# Design review: a helical minibinder against a DUF177 protein

The target was a DUF177 domain-containing protein from an Actinomycetes bacterium, and the sequence used may be a single domain of it. The site spanned a helix, neighboring strands and several loops, one of them rich in aspartate.

Target sequence: MPRPSEVYLFNSHELPRRAGEMKEYSIDITVPEPVGIDVIAVLAGEDVHLELRLESVTEGVLVSADLSAIADGECMRCLEPIELDIDRRIQELYRYEPQKAHTKAERKRARQEADDLDDDDDLMMEGDIINLEIPIRDAIVLDLPINPLCAPDCPGLCAGCGVRWSALAPDHIHEVIDPRWAGLGAVHGLDQDDEPNGNLSQM

Starting binder, 77 residues: PITREEFKKFYRFLKYEKGFFKKMPNKLRRRLFFILLRVARRLLRKLKYLSDKDFQELFINIYKKYKKIKKLVKNDQ

Backbone model:
């Protein structure tokens, strides 16, 4: 089995287990692998910043966090690099281990379960250790756009030359390819000499 | 304001939606839905520890994300 990444482990040993006890922390997690989706993610080596508040409750620790990170991707229309700020509040309950639950055998039983999906989804402390990976990953993935754009109305690339429309003059055209004259093989022969670009975006 | 009972009904609706999303061919849409279902179940488990304000914010966020996922699925068709 792969080990969980140790960067996501937080040791709560300073927090007493009495209900109502509270501690706050400011931490950075440098992610070892991208967190996100294929087209946009918090890249490996980047920091996820967390302002944590841990509160002991009867069943475990209630973890509140303000998560800050930067995701990087590309505009799907014009390929411009883009950055998105992620600011997300997380609140999750981590349950203390049951007295008999420190063994891998009990985790294996939960994984083979018919209806023990609830146990698979529960966040559990391992001793004093809180593994923040799942809540962080879930919060980031659900917040990211599937189709990132540099602007809502991005015009994309010129099909003829591959240059961004945002960088081209409004009157940009490919001289030998006018739609009326690009079809000259169909209308009247214009196909003389000059080698054209492949696209006429204005005509 | 939305109640905890309304969230429990919404969670049962999400569980019903599992059958539809299991059969969906788009891997990312399936992944997003099952993450959302996991987040919703964790909310159900912590309801008694949340203030009404915190509960409202979490439920509204889950509901909005569900609507975004459904919009993506509709656009695929």

All structures and binding effects described here were predicted by computation, and none was measured. Each variant was made from, and compared with, the working design, meaning the best design up to that point.

## 1. Y49H

Y49H left predicted binding essentially unchanged and was not kept. Tyr49, in the binder's second helix, lay against target Val57, Glu59 and Leu93 and hydrogen-bonded to Glu59. The smaller histidine lost Leu93 but preserved the other contacts, which may have been enough.

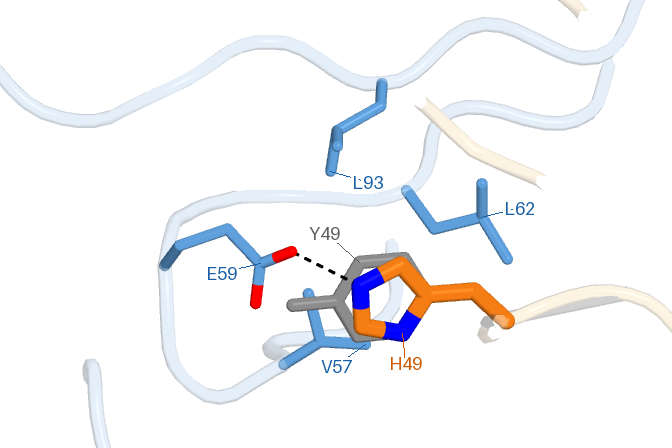
Y49H near target Val57, Glu59 and Leu93, with the old binder overlaid on the new pose, the old side chain gray, the new one orange and target residues blue. Here and below, any dashes link polar atoms that lie close in one sampled model; a bond that most other predictions lack is treated as absent in the text.

## 2. R41K

R41K ranked better and became the working design. Binder Arg41, in helix 2, had formed a salt bridge with target Asp121, whereas lysine only grazed Asp119 and Asp121. That weaker contact did not explain the gain, although a new one between binder Arg45 and target Asp122 may have contributed.

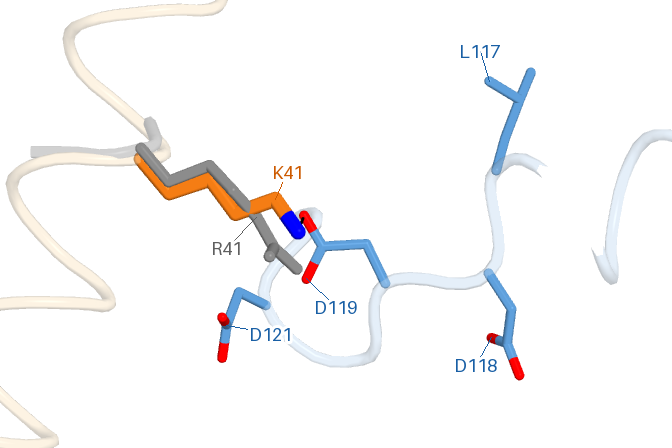
R41K beside target Asp118, Asp119 and Asp121.

## 3. R31Q and K48L

Together, R31Q and K48L were computed to be about neutral, and the working design stayed. In helix 2, binder Arg31 had hydrogen-bonded to the backbone of target Gly36, and Lys48 had paired with target Glu59. Neither replacement held a lasting contact, suggesting that both polar interactions were dispensable.

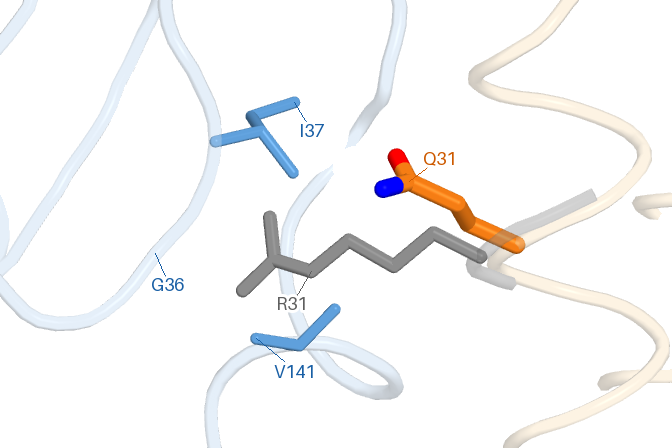
R31Q near target Gly36, Ile37 and Val141.

## 4. L28M and L72K

The variant carrying L28M and L72K underperformed in silico and was dropped. At binder position 28 in helix 2, methionine rested against target Ile37 as leucine had. In helix 3, lysine gave up the hydrophobic contact of Leu72 with target Ile146, a plausible cost, though this variant could not separate the two changes.

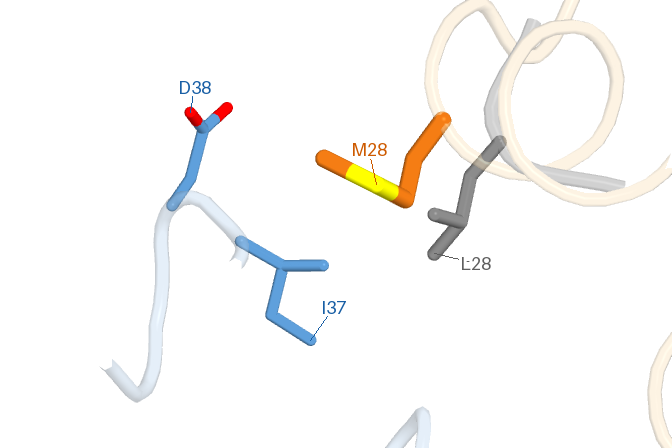
L28M beside target Ile37 and Asp38.

## 5. R38K and K41R

With R38K and K41R, predicted binding stayed level, and neither change was adopted. Binder position 38, in helix 2, lost its salt bridge to target Asp138, while the restored Arg41 spread along the acidic loop and paired with target Asp119. The effects may have offset each other, although arginine at 41 had earlier been the poorer choice on its own.

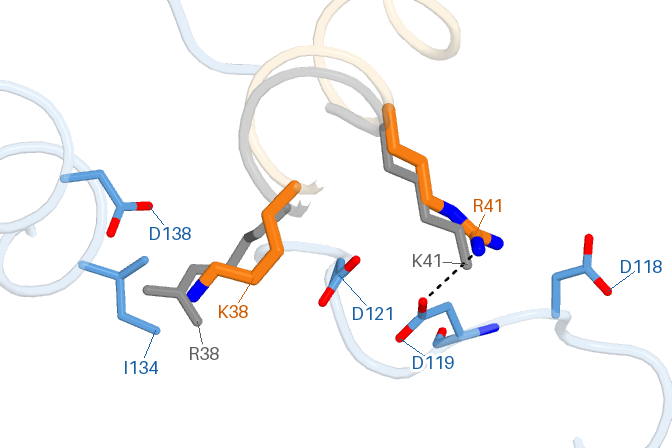
K41R and R38K with target Asp118, Asp119, Asp121 and Asp138.

## 6. L50S and K68I

L50S with K68I ranked far worse and was discarded. Binder Leu50, in the loop after helix 2, had only brushed target Gln91, and Lys68 in helix 3 had no consistent partner. The variant could not be placed reliably on the target, which those sparse contacts did not explain. Either change might have disturbed the binder's own fold.

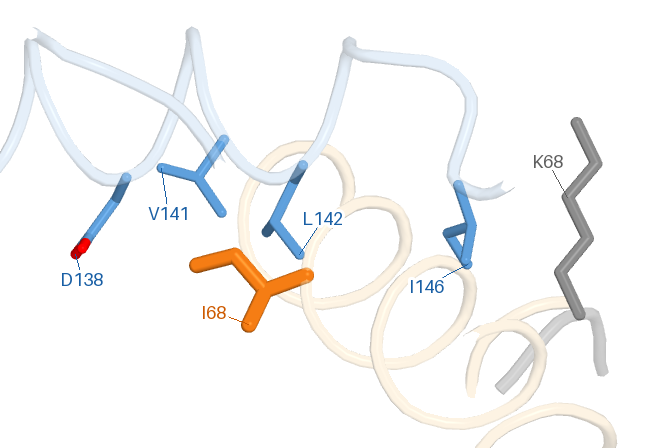
K68I overlaid on the earlier design's pose, with target Asp138, Val141, Leu142 and Ile146.

## 7. Y49H

Tried again, now alongside Lys41, Y49H made no appreciable difference to predicted binding and was left out. This time histidine retained target Val57, Glu59 and Leu93, including the hydrogen bond to Glu59. Either ring, each able to donate a hydrogen bond, appeared to suit this partly hydrophobic, partly acidic patch.

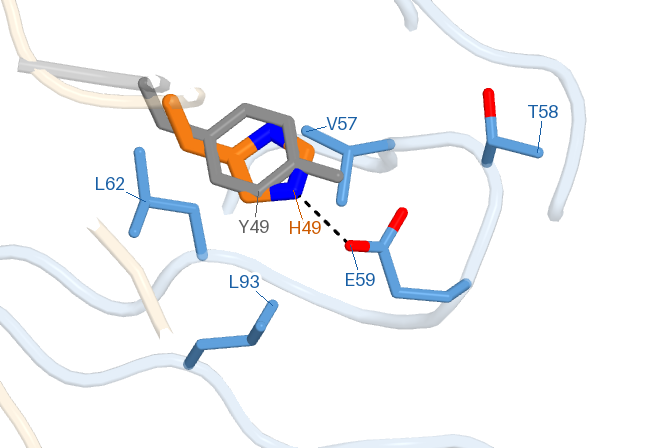
Y49H among target Val57, Thr58, Glu59 and Leu93.

## 8. R42I

R42I was computed to be strongly unfavorable and was rejected. From helix 2, binder Arg42 had formed salt bridges with target Glu92 and Asp138 while leaning on Leu123. With isoleucine, no dependable binding arrangement emerged. A short, uncharged side chain could not link those acids, so the change probably removed an anchor between the target's strand and helix.

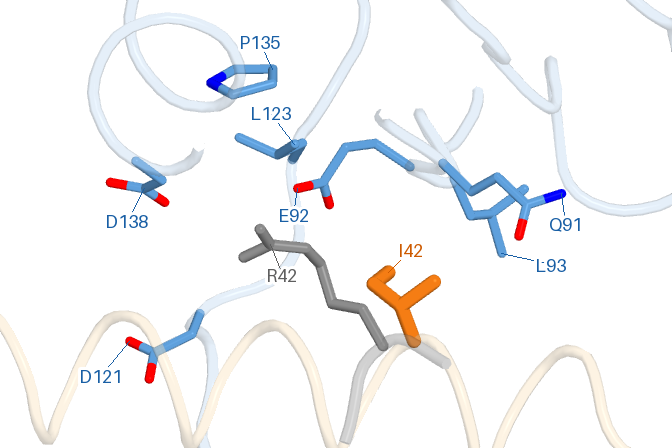
R42I with target Glu92, Leu123 and Asp138.

## 9. L28F and R42K

Predicted binding was sharply reduced by L28F with R42K, so the working design stood. Binder Leu28 had met target Ile37 and Arg42 had spanned the two acids, but the variant's placement was too uncertain to assign contacts. Lysine kept the charge without arginine's broad, multiply hydrogen-bonding guanidinium group, which may have mattered. The bulkier phenylalanine could also have been responsible.

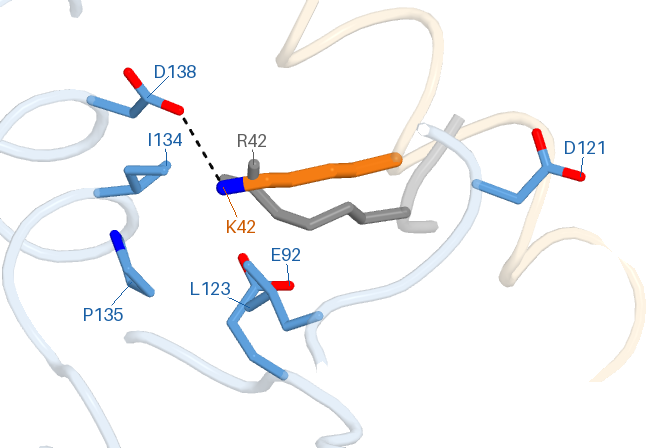
R42K near target Glu92, Asp121, Leu123 and Asp138.

## 10. L28M and Y49H

Combining L28M with Y49H ranked worse, and the pair was set aside. Binder Met28 still touched target Ile37, and His49 kept target Val57 and Glu59 while losing Leu93. Because Y49H alone had been neutral and both variants containing L28M had slipped, methionine was the likelier cause. Its greater flexibility might have carried a cost that the contacts did not reveal.

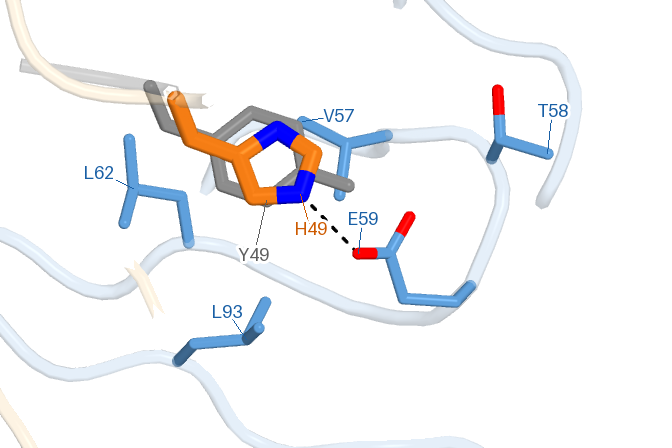
Y49H beside target Val57, Glu59, Leu62 and Leu93.

## 11. L32I and R45K

The variant with L32I and R45K outperformed the working design in silico and replaced it. Both changes lay in helix 2, where Ile32 maintained the contact with target Ile146. Binder Lys45 kept the salt bridge to target Asp122, added a hydrogen bond to the Asp118 backbone and shed the arginine's close approach to target Arg95.

Relief of charge repulsion was a reasonable explanation, though neither change was tested alone. Elsewhere, binder Asn61 reached target Arg88, and binder Lys65 gained a hydrogen bond to the backbone of target Leu144.

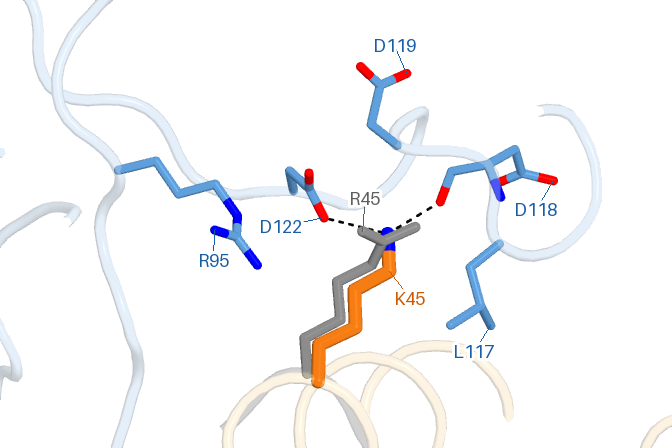
R45K with target Arg95, Asp118 and Asp122.

## 12. K48G and D54F

K48G with D54F underperformed by a wide margin in silico and was not retained. Binder Lys48 had only a marginal contact with target Glu59, which glycine lost. In helix 3, Phe54 lay against target Arg89 and Gln91 but lacked the aspartate's hydrogen bond to Gln91. Since leucine had been tolerated at 48, the damage more likely came from glycine weakening the helix, from losing a polar partner at 54, or both.

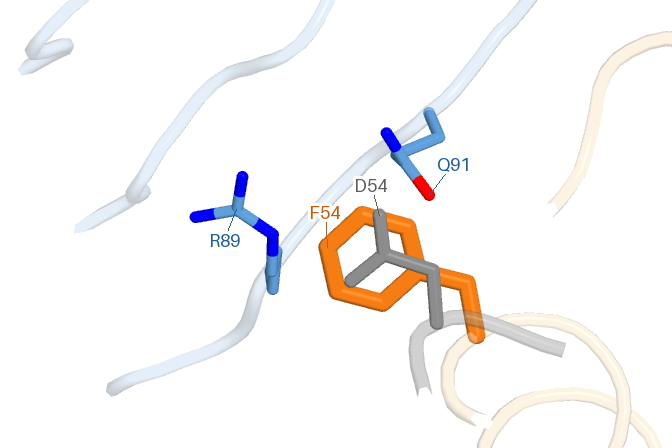
D54F beside target Arg89 and Gln91.

## 13. K8R and K46A

K8R and K46A improved predicted binding, and both entered the working design. Binder position 8, in helix 1, made no persistent target contact with either residue. In helix 2, Lys46 had paired with target Glu92 and hydrogen-bonded to the Gln91 backbone, whereas alanine merely skimmed target Leu62 and Leu93.

Binder Leu50 now settled against target Leu62. The smaller side chain may have allowed a closer hydrophobic fit worth more than the lost polar contacts, but a contribution from K8R could not be excluded.

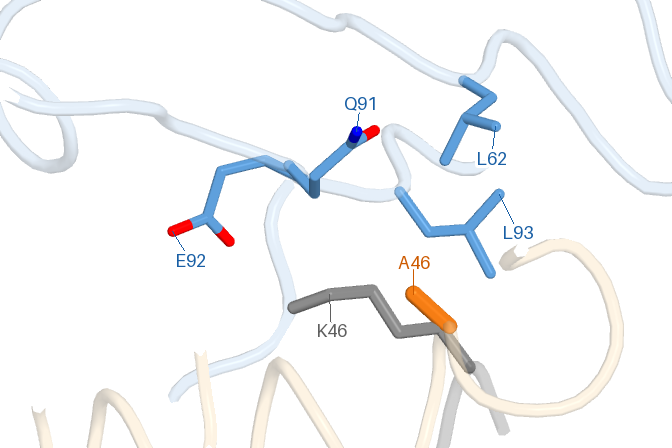
K46A with target Leu62, Gln91, Glu92 and Leu93.

## 14. R31M

R31M ranked about even with the working design and was not carried forward. Methionine traded the hydrogen bond between binder Arg31 and the target Gly36 backbone for glancing contact with target Ile37 and Val141. Like the earlier glutamine, it suggested a tolerant position.

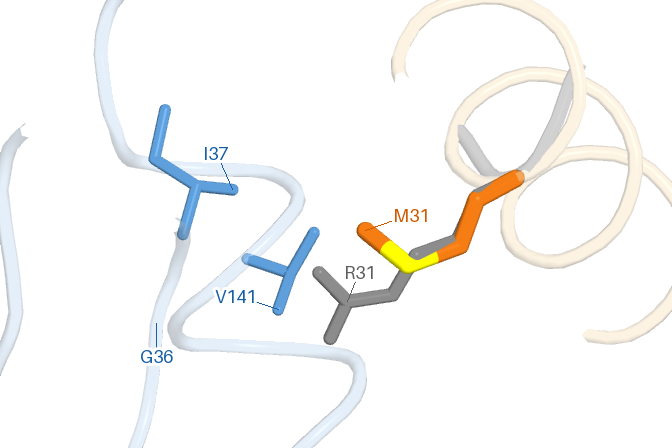
R31M near target Gly36, Ile37 and Val141.

## 15. I35Y and N61E

The pair I35Y and N61E was computed to be unfavorable and was dropped. Binder Ile35, in helix 2, had nestled against target Asp138, Val141 and Leu142, and tyrosine kept these while adding Arg137. In helix 3, Glu61 hardly reached target Arg88 despite its complementary charge, where asparagine had made firm contact. Binder Arg38 also lost target Asp121. The larger ring may have shifted the fit, but the two changes were not separated.

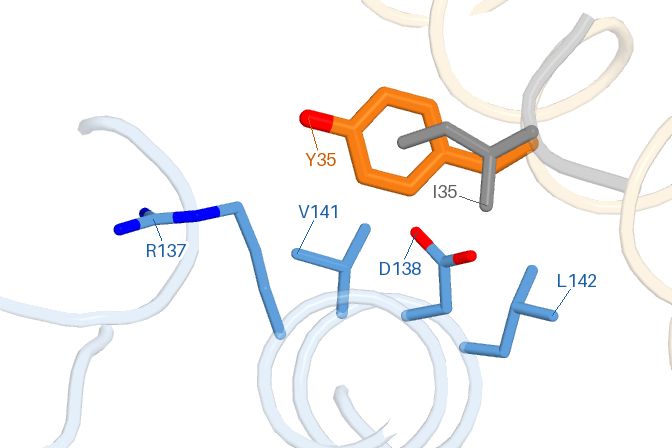
I35Y against target Arg137, Asp138, Val141 and Leu142.

## The final design

The best design overall came from variant 13. It carried K8R, L32I, R41K, R45K and K46A, ranked far better than the start and had a confidently predicted interface.

Final sequence: PITREEFRKFYRFLKYEKGFFKKMPNKLRRRIFFILLRVAKRLLKALKYLSDKDFQELFINIYKKYKKIKKLVKNDQ

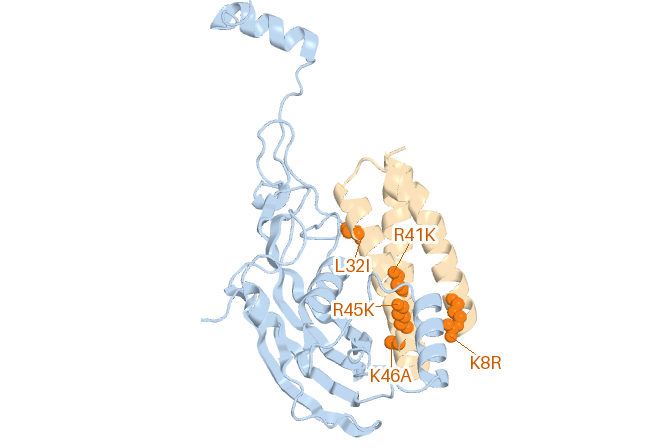
The whole final complex, with the target pale blue, the binder pale orange and side chains that differ from the start as orange spheres.

## What this target wanted from a binder

The predictions favored a basic helix 2 facing the target's acids. The clearest anchor was binder Arg42, between target Glu92 and Asp138. Along the aspartate-rich loop, lysine was preferred at binder position 41 and was part of a favorable pair at 45. More charge was not always better, since alanine replaced Lys46 in another favorable pair.

They also favored branched aliphatic side chains at binder positions 28, 32, 35 and 72, covering target Ile37, Val141, Leu142 and Ile146. Near the strands, the best model used a hydrogen-bonding ring at binder position 49, leucine at 50 and aspartate at 54, the last engaging target Arg89 and Gln91. Binder position 31 accepted both polar and nonpolar replacements.

Above all, the predictions argued against replacing binder Arg42. With less certainty, because the evidence came from paired changes, they disfavored methionine or phenylalanine at 28, tyrosine at 35, glycine at 48, serine at 50, phenylalanine at 54, glutamate at 61, isoleucine at 68 and lysine at 72.